Substitutions in an antibody Fv against a bacterial HEPN domain-containing protein

Target, a HEPN domain-containing protein, possibly one domain of it: MPDIDAARLFLTAGQRDLQALGNMLDAQAFPLEIFGFHAQQAVEKCLKSRLALAGREIPRSHNIRHLIVLLEEAGITADNLWDLVSLTAFAVQFRYESFEALDDDLDRPALFARIQGLVASCEGLLGE

Starting Fv, with heavy (HC) and light (LC) chains each numbered sequentially: VH: QVQLQQPGAELVKPGASVKLSCKASGYTLTEFNMHWVKQRPGRGLEWIGRIIPAVGAAAYNEKFKSKATLQVDKPSSTAYMQLSSLTSEDSAVYYCAREDVDYNSLFAYWGQGTTLTVSS VL: QAVVTQESALTTSPGETVTLTCRSSTGAVTRGNYPNWVQEKPDHLFTGLIGGTSNRNPGVPARFSGSLIGDKAALTITGGQTEDEAIYFCALVLNNQIVFGGGTKLTVL

The predicted pose of the binder on its target:
């Protein structure tokens, strides 16, 4: 049975994470680990929203690969989601404030646009 | 399954630098953070640092900030730690260890370790 | 400078229950310190046992459990076996750093 209420709760949480990402595009103003955390949360919430719509149990997992596999087991095409699995690394947030980025190649505007598209897809499934 | 492959030994001269490797298989390197750990006999374990392979950003134990540099090569699925200005105090076994976010596990999977000997 | 303290050595027998502890010099250990337990067997064979206080990693035998007891993190081995003879390290996240304890050598006689 689809769980529309759960799907909407997850989507709303994902929309809030997306809003935060839109305000964090300046890498000099916002730490990488904060941007990465909200990116991971937005994607996680969107995938959980889609699992709820499919009537599937929602795991207590932050592992994006695991969530994509569950979508595929539910018969949902997820071929375009595999580029997001690397966000899993951001899910555990220690209170670190001293990252030294020797080679930081994260394209924040591109990732934001990618996640914005994912949120929009979830909105469409829920008639938003 | 998940494996972290490290060379068994490295022999280097004082004052040199060395680049220790950790080849990941059984998962995509960029999905999880990687830690490096130092072990000397009778000295236990010391955390060196952590790298976020997807973006190359690293955090270090303050003791190791001027000694160690963490890097990744995504195409080869390999994490690296470079140690500079080697002295006998750097002779140790060095491990890579991978996180698992679903268990809040900092050190879920370990490499077999590389024994570094710094000798004239 | 934060120090993580463990018993240096403990002895148990097959079938007995033993508890190893992990104390922080900075105060009581909480879930926010992310207690981790790691086993070292001969020839530098390391296995992650417990993450986040009590989460058993995949493939770790059920006799291993993690908890908080009083102000300390704890690793309990219920019904210990001879192959559990090893060195056990805890690690805590303290003040933006990860700090290992000195390790407990468990002897199973």

All structures and binding effects here came from computation rather than measurement.

Design 1 made the substitutions HC I52F + HC A54F + LC Q97R and was predicted to bind more strongly than the start. In CDR-H2, HC F52 kept the isoleucine's contact with target F90 and added A89 and F99. HC A54 had only grazed the surface, whereas its replacement lay against target S86, L87, F90 and L106. LC R97 had no stable partner. The rings probably covered this hydrophobic patch better, though no substitution was isolated. This became the working design.

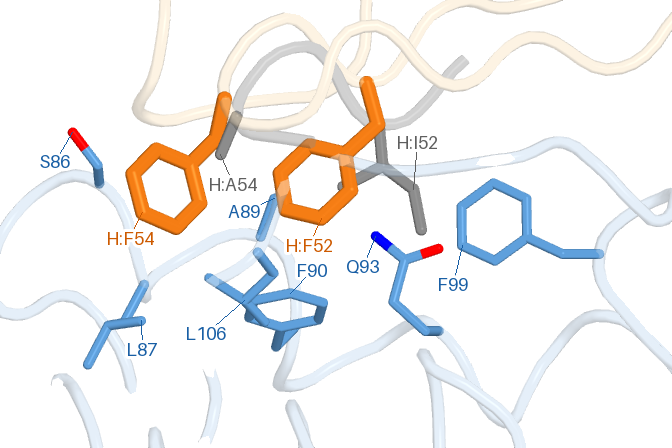
HC I52F + HC A54F near target L87, F90, F99 and L106, with old side chains gray, new ones orange and target residues blue. The close-ups each come from a single predicted structure, whose polar contacts are dashed; only those that persist from model to model count as bonds in the text.

In design 2, HC F52V + HC F54Q + HC L106N destabilized the modelled complex. HC V52 no longer reached target A89, and HC Q54 hydrogen-bonded to target S86 but gave up L87, F90 and L106. In CDR-H3, HC N106 lost the leucine's contact with target Y96. Smaller or polar side chains seemed to bury less nonpolar surface.

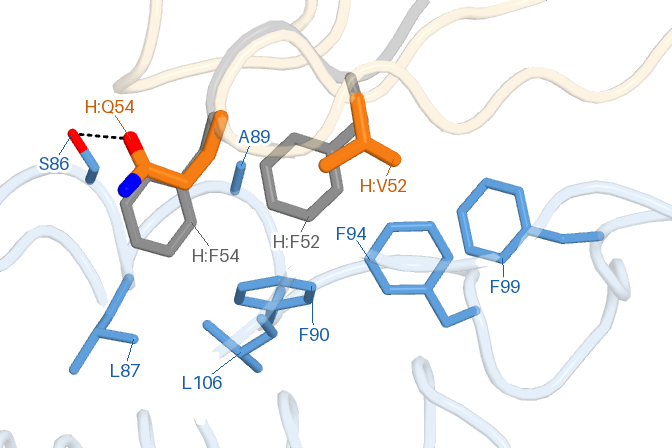
HC F52V + HC F54Q near target S86, A89, F90 and F99.

In design 3, HC F32H + HC A58P + LC Y34A lowered predicted binding. In CDR-H1, HC F32 had rested against target T88, which histidine only brushed. LC A34 touched target F94 instead of R95. HC P58 gained a backbone hydrogen bond with target E100, apparently too little to offset the lost aromatic contacts.

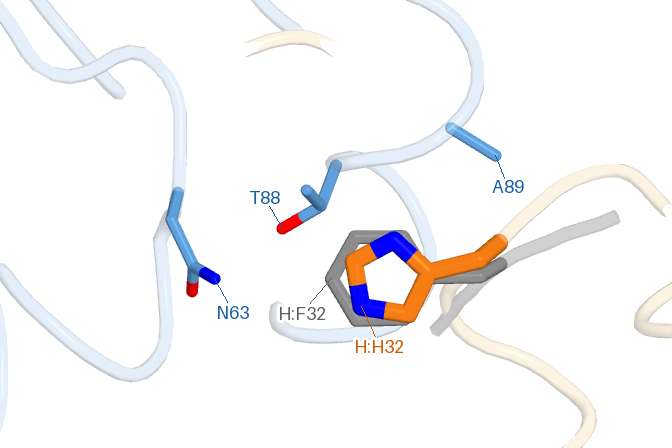
HC F32H beside target N63, T88 and A89.

With HC R50I + HC D102S, design 4 was expected to bind far less strongly than the working design. HC I50 retained the arginine's contacts with target Y96 and F99. In CDR-H3, HC D102 had hydrogen-bonded to target S61 and the H62 backbone, while serine bonded to target N63 instead. Losing those bonds, or either charge, could have been responsible.

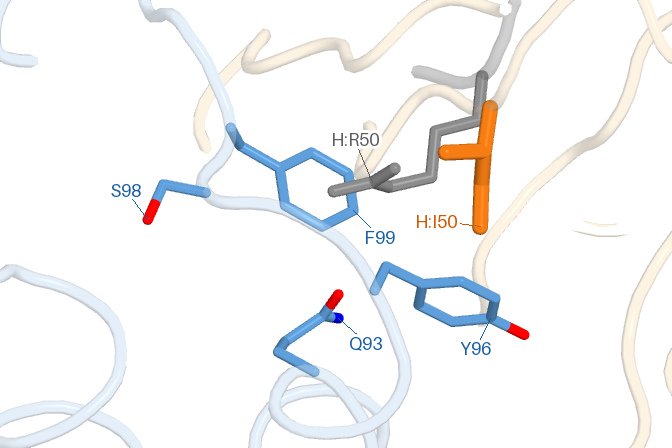
HC R50I beside target Q93, Y96 and F99.

The computed outcome of LC V93I, design 5, was a more stable complex. This CDR-L3 valine had scarcely reached target R95 and Y96, and isoleucine settled against both, suggesting that its extra carbon filled a gap. Nearby, LC R97 formed a salt bridge with target E97, and HC A59 met target F99. The substitution joined the working design.

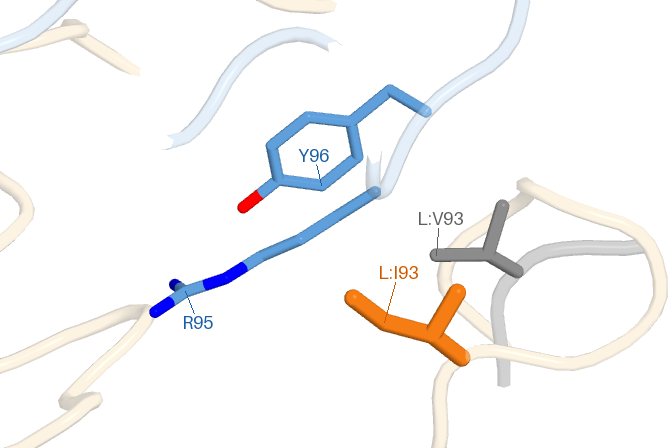
LC V93I beside target R95 and Y96.

In design 6, HC V55W + HC E99T + HC D102N sharply lowered predicted binding. Previously, HC V55 had touched target L32, HC E99 had hydrogen-bonded to target Y96, and HC D102 to target S61 and N63. The variant could not be placed reliably, so crowding by tryptophan and loss of the CDR-H3 carboxylates remained only possible explanations.

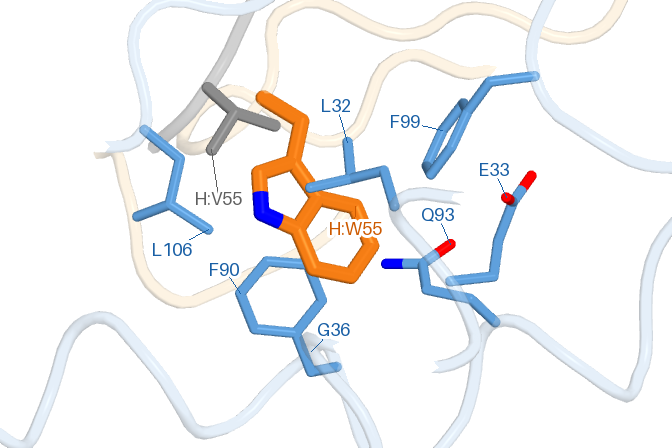
HC V55W laid onto the earlier design's pose, near target L32, F90 and L106.

With HC N104S + LC N96G, design 7 was predicted to bind more strongly. HC S104, in CDR-H3, hydrogen-bonded to target R95 as asparagine had. LC G96, in CDR-L3, kept a backbone hydrogen bond with target E97 but lost the bond to the target R95 backbone and the packing against Y96 and E97. These contacts did not explain the gain. Both substitutions entered the working design.

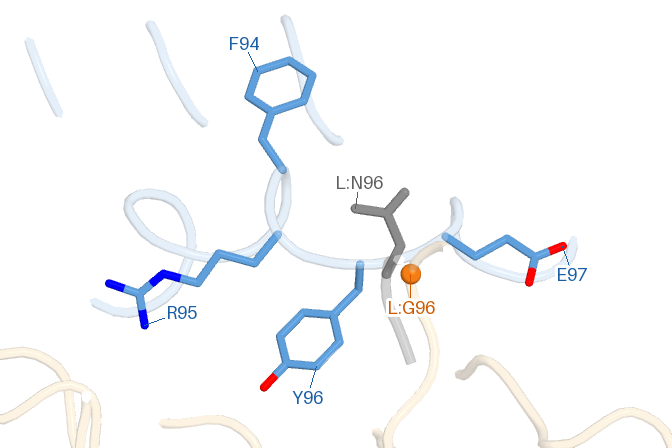
LC N96G beside target R95, Y96 and E97.

For design 8, HC F52I + LC Y34D, the modelled result was a less stable complex. HC I52 held target F90 but released A89 and F99. In CDR-L1, LC Y34 had lain against target R95, which aspartate hardly reached. An opposite charge on so short a side chain may have been a poor exchange for the ring.

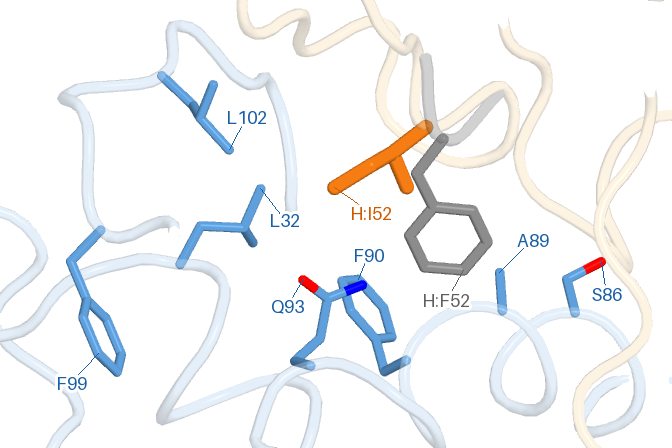
HC F52I beside target A89, F90 and F99.

In design 9, HC E99L greatly lowered computed binding. The glutamate had both packed against target Y96 and hydrogen-bonded to it. Leucine, whose side chain cannot form that bond, touched target Q93 instead. The Fv shifted, losing CDR-H1 contacts with target T88 and A89. This single substitution suggested that HC E99 helped anchor the whole pose.

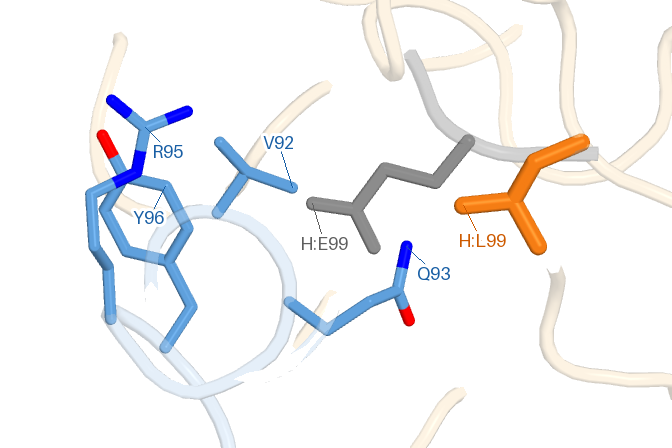
HC E99L beside target V92, Q93 and Y96.

Given HC T28P + HC E31K + LC G96L, design 10 was expected to bind much less strongly. Target R65 had formed a hydrogen bond with HC T28 and a salt bridge with HC E31. Proline removed the hydroxyl, and lysine plausibly repelled the arginine. No dependable structure emerged to test this, or to show whether LC L96 kept the backbone bond to target E97.

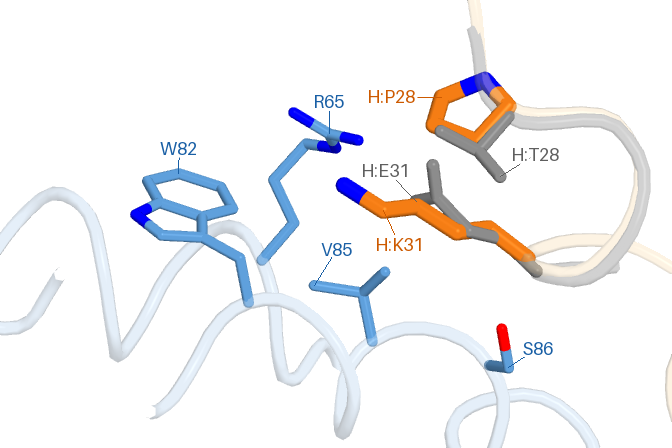
HC E31K + HC T28P laid onto the earlier design's pose, near target R65 and V85.

In design 11, HC F52I + HC S104G destabilized the predicted complex. HC I52 again lost target A89 and F99, and HC G104 lacked the hydroxyl to bond with target R95. Either loss could have outweighed a new salt bridge between HC R50 and target E33.

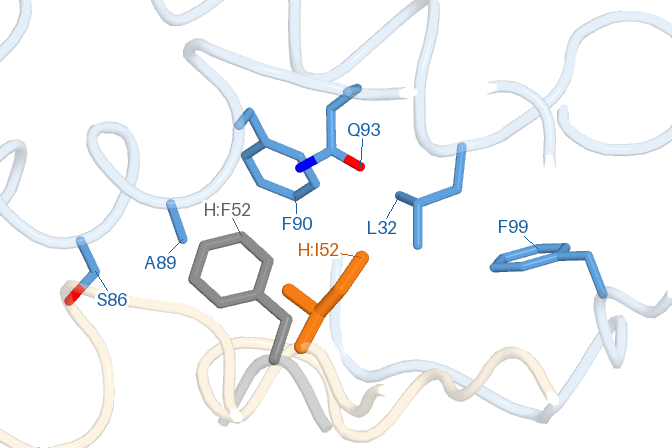
HC F52I among target L32, A89, F90 and F99.

In design 12, HC F52I + HC F54A + LC L94Y lowered modelled binding by a wide margin. HC I52 retained only target F90, and HC A54 merely skimmed target S86. Neither residue at LC 94 engaged the target consistently. The drop exceeded those of designs 8 and 11, consistent with a contribution from HC F54, although the accompanying substitutions differed.

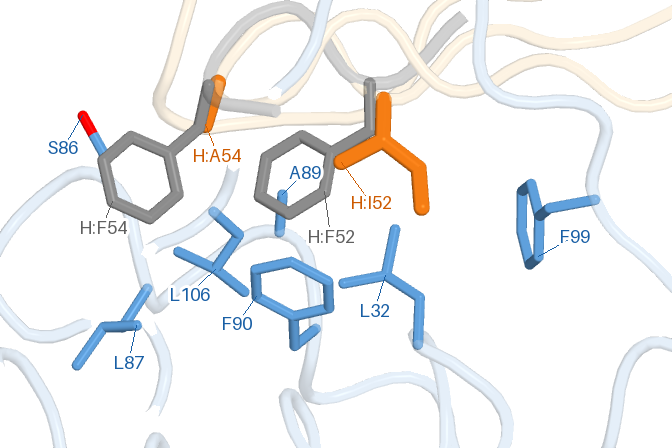
HC F52I + HC F54A near target L87, F90, F99 and L106.

With HC F52N + LC Y34E + LC I93L, design 13 was predicted to bind less strongly. HC N52 kept target F99 but lost A89 and F90, and LC E34 met target F94 rather than R95. LC L93 preserved contact with target R95 and Y96 and added F94, so the missing rings seemed the likelier cause.

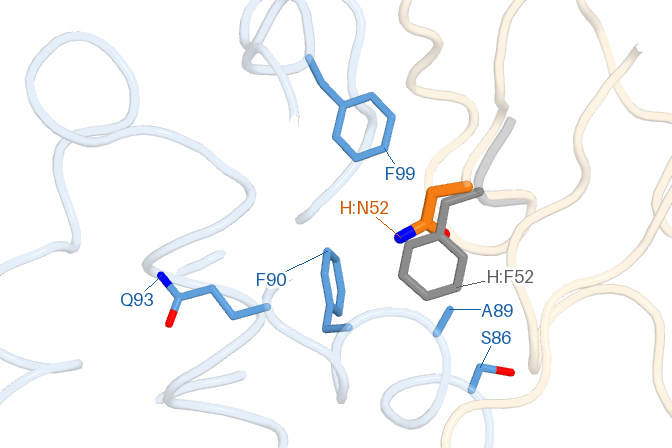
HC F52N beside target A89, F90 and F99.

The computed outcome of HC E31D + HC E99I, design 14, was a severely destabilized complex. Its geometry was too uncertain to assign contacts. HC D31 kept its charge but may have fallen short of target R65. HC I99 could not reproduce the glutamate's hydrogen bond to target Y96, echoing design 9.

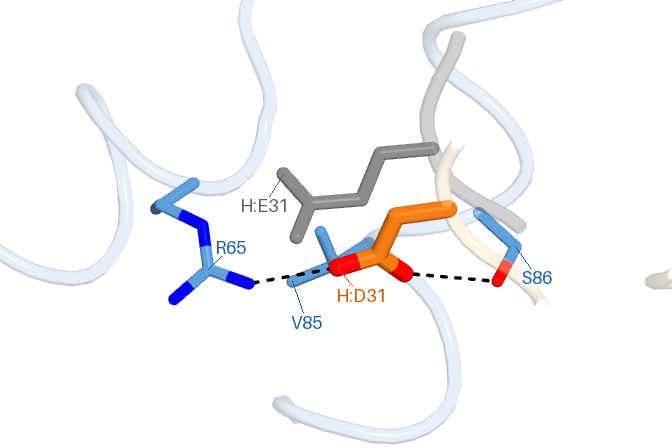
HC E31D beside target R65, V85 and S86.

In design 15, HC F52N + HC V101F + LC Y34E lowered predicted binding steeply. HC V101, in CDR-H3, had nestled among target H62, T88 and V92, and phenylalanine lost T88. HC N52 lost target A89, and LC E34 only grazed target R95. Design 13 shared those latter substitutions and suffered less, hinting that HC F101 was too bulky, though that design also carried LC I93L.

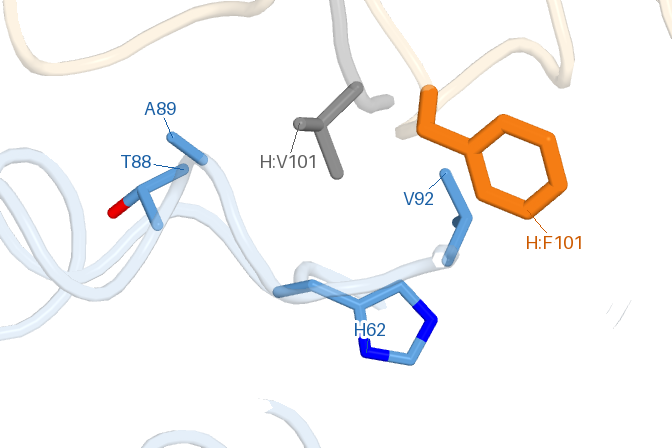
HC V101F beside target H62, T88 and V92.

With HC S104D + LC G96N, design 16 was expected to bind about as strongly as the working design. HC D104 replaced the hydrogen bond to target R95 with a salt bridge, and LC N96 regained its contacts along target R95 to E97. Meanwhile, HC D102 traded its bond to the target H62 backbone for one to N63. The added contacts brought no evident benefit, and neither substitution was kept.

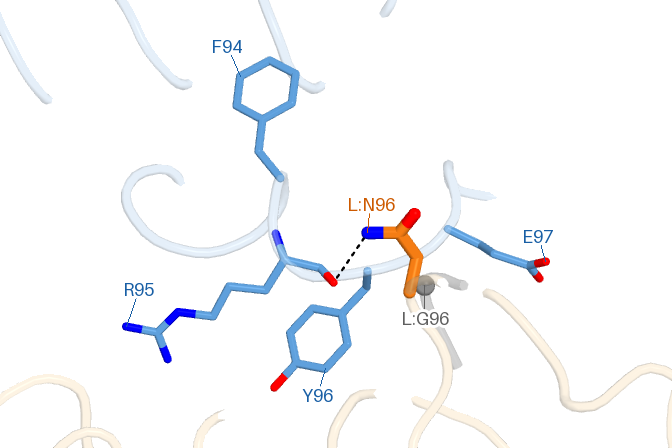
LC G96N beside target R95, Y96 and E97.

The best overall was design 7, predicted to bind far more strongly than the start. It carried HC I52F + HC A54F + HC N104S + LC V93I + LC N96G + LC Q97R.

Final sequence: VH: QVQLQQPGAELVKPGASVKLSCKASGYTLTEFNMHWVKQRPGRGLEWIGRIFPFVGAAAYNEKFKSKATLQVDKPSSTAYMQLSSLTSEDSAVYYCAREDVDYSSLFAYWGQGTTLTVSS VL: QAVVTQESALTTSPGETVTLTCRSSTGAVTRGNYPNWVQEKPDHLFTGLIGGTSNRNPGVPARFSGSLIGDKAALTITGGQTEDEAIYFCALILNGRIVFGGGTKLTVL

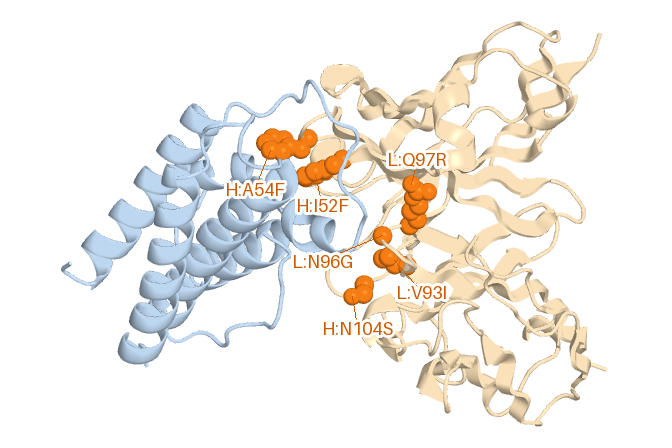
The final complex, with the target pale blue, the binder pale orange and side chains that differ from the start as orange spheres.

The predictions favored phenylalanines at HC 52 and 54 over the hydrophobic patch of target L87, A89, F90, F99 and L106. Along the target's R95 to E97 loop, they favored HC E99 for hydrogen bonding and LC I93 for packing, the only choices tested by single substitutions. LC Y34, LC R97 and HC R50 also held this loop. HC S104 with LC G96 served about as well as HC D104 with LC N96.

Elsewhere, the favored interface paired HC T28 and HC E31 with target R65, HC F32 with target T88, and HC D102 with target S61 and H62, and kept a compact valine at HC 101. The clearest thing to avoid was a hydrophobic replacement for HC E99. On the weaker evidence of combined substitutions, the predictions also disfavored removing the rings at HC 52, HC 54 or LC 34, enlarging HC V55 or HC V101, and replacing the charged HC E31, HC R50 or HC D102.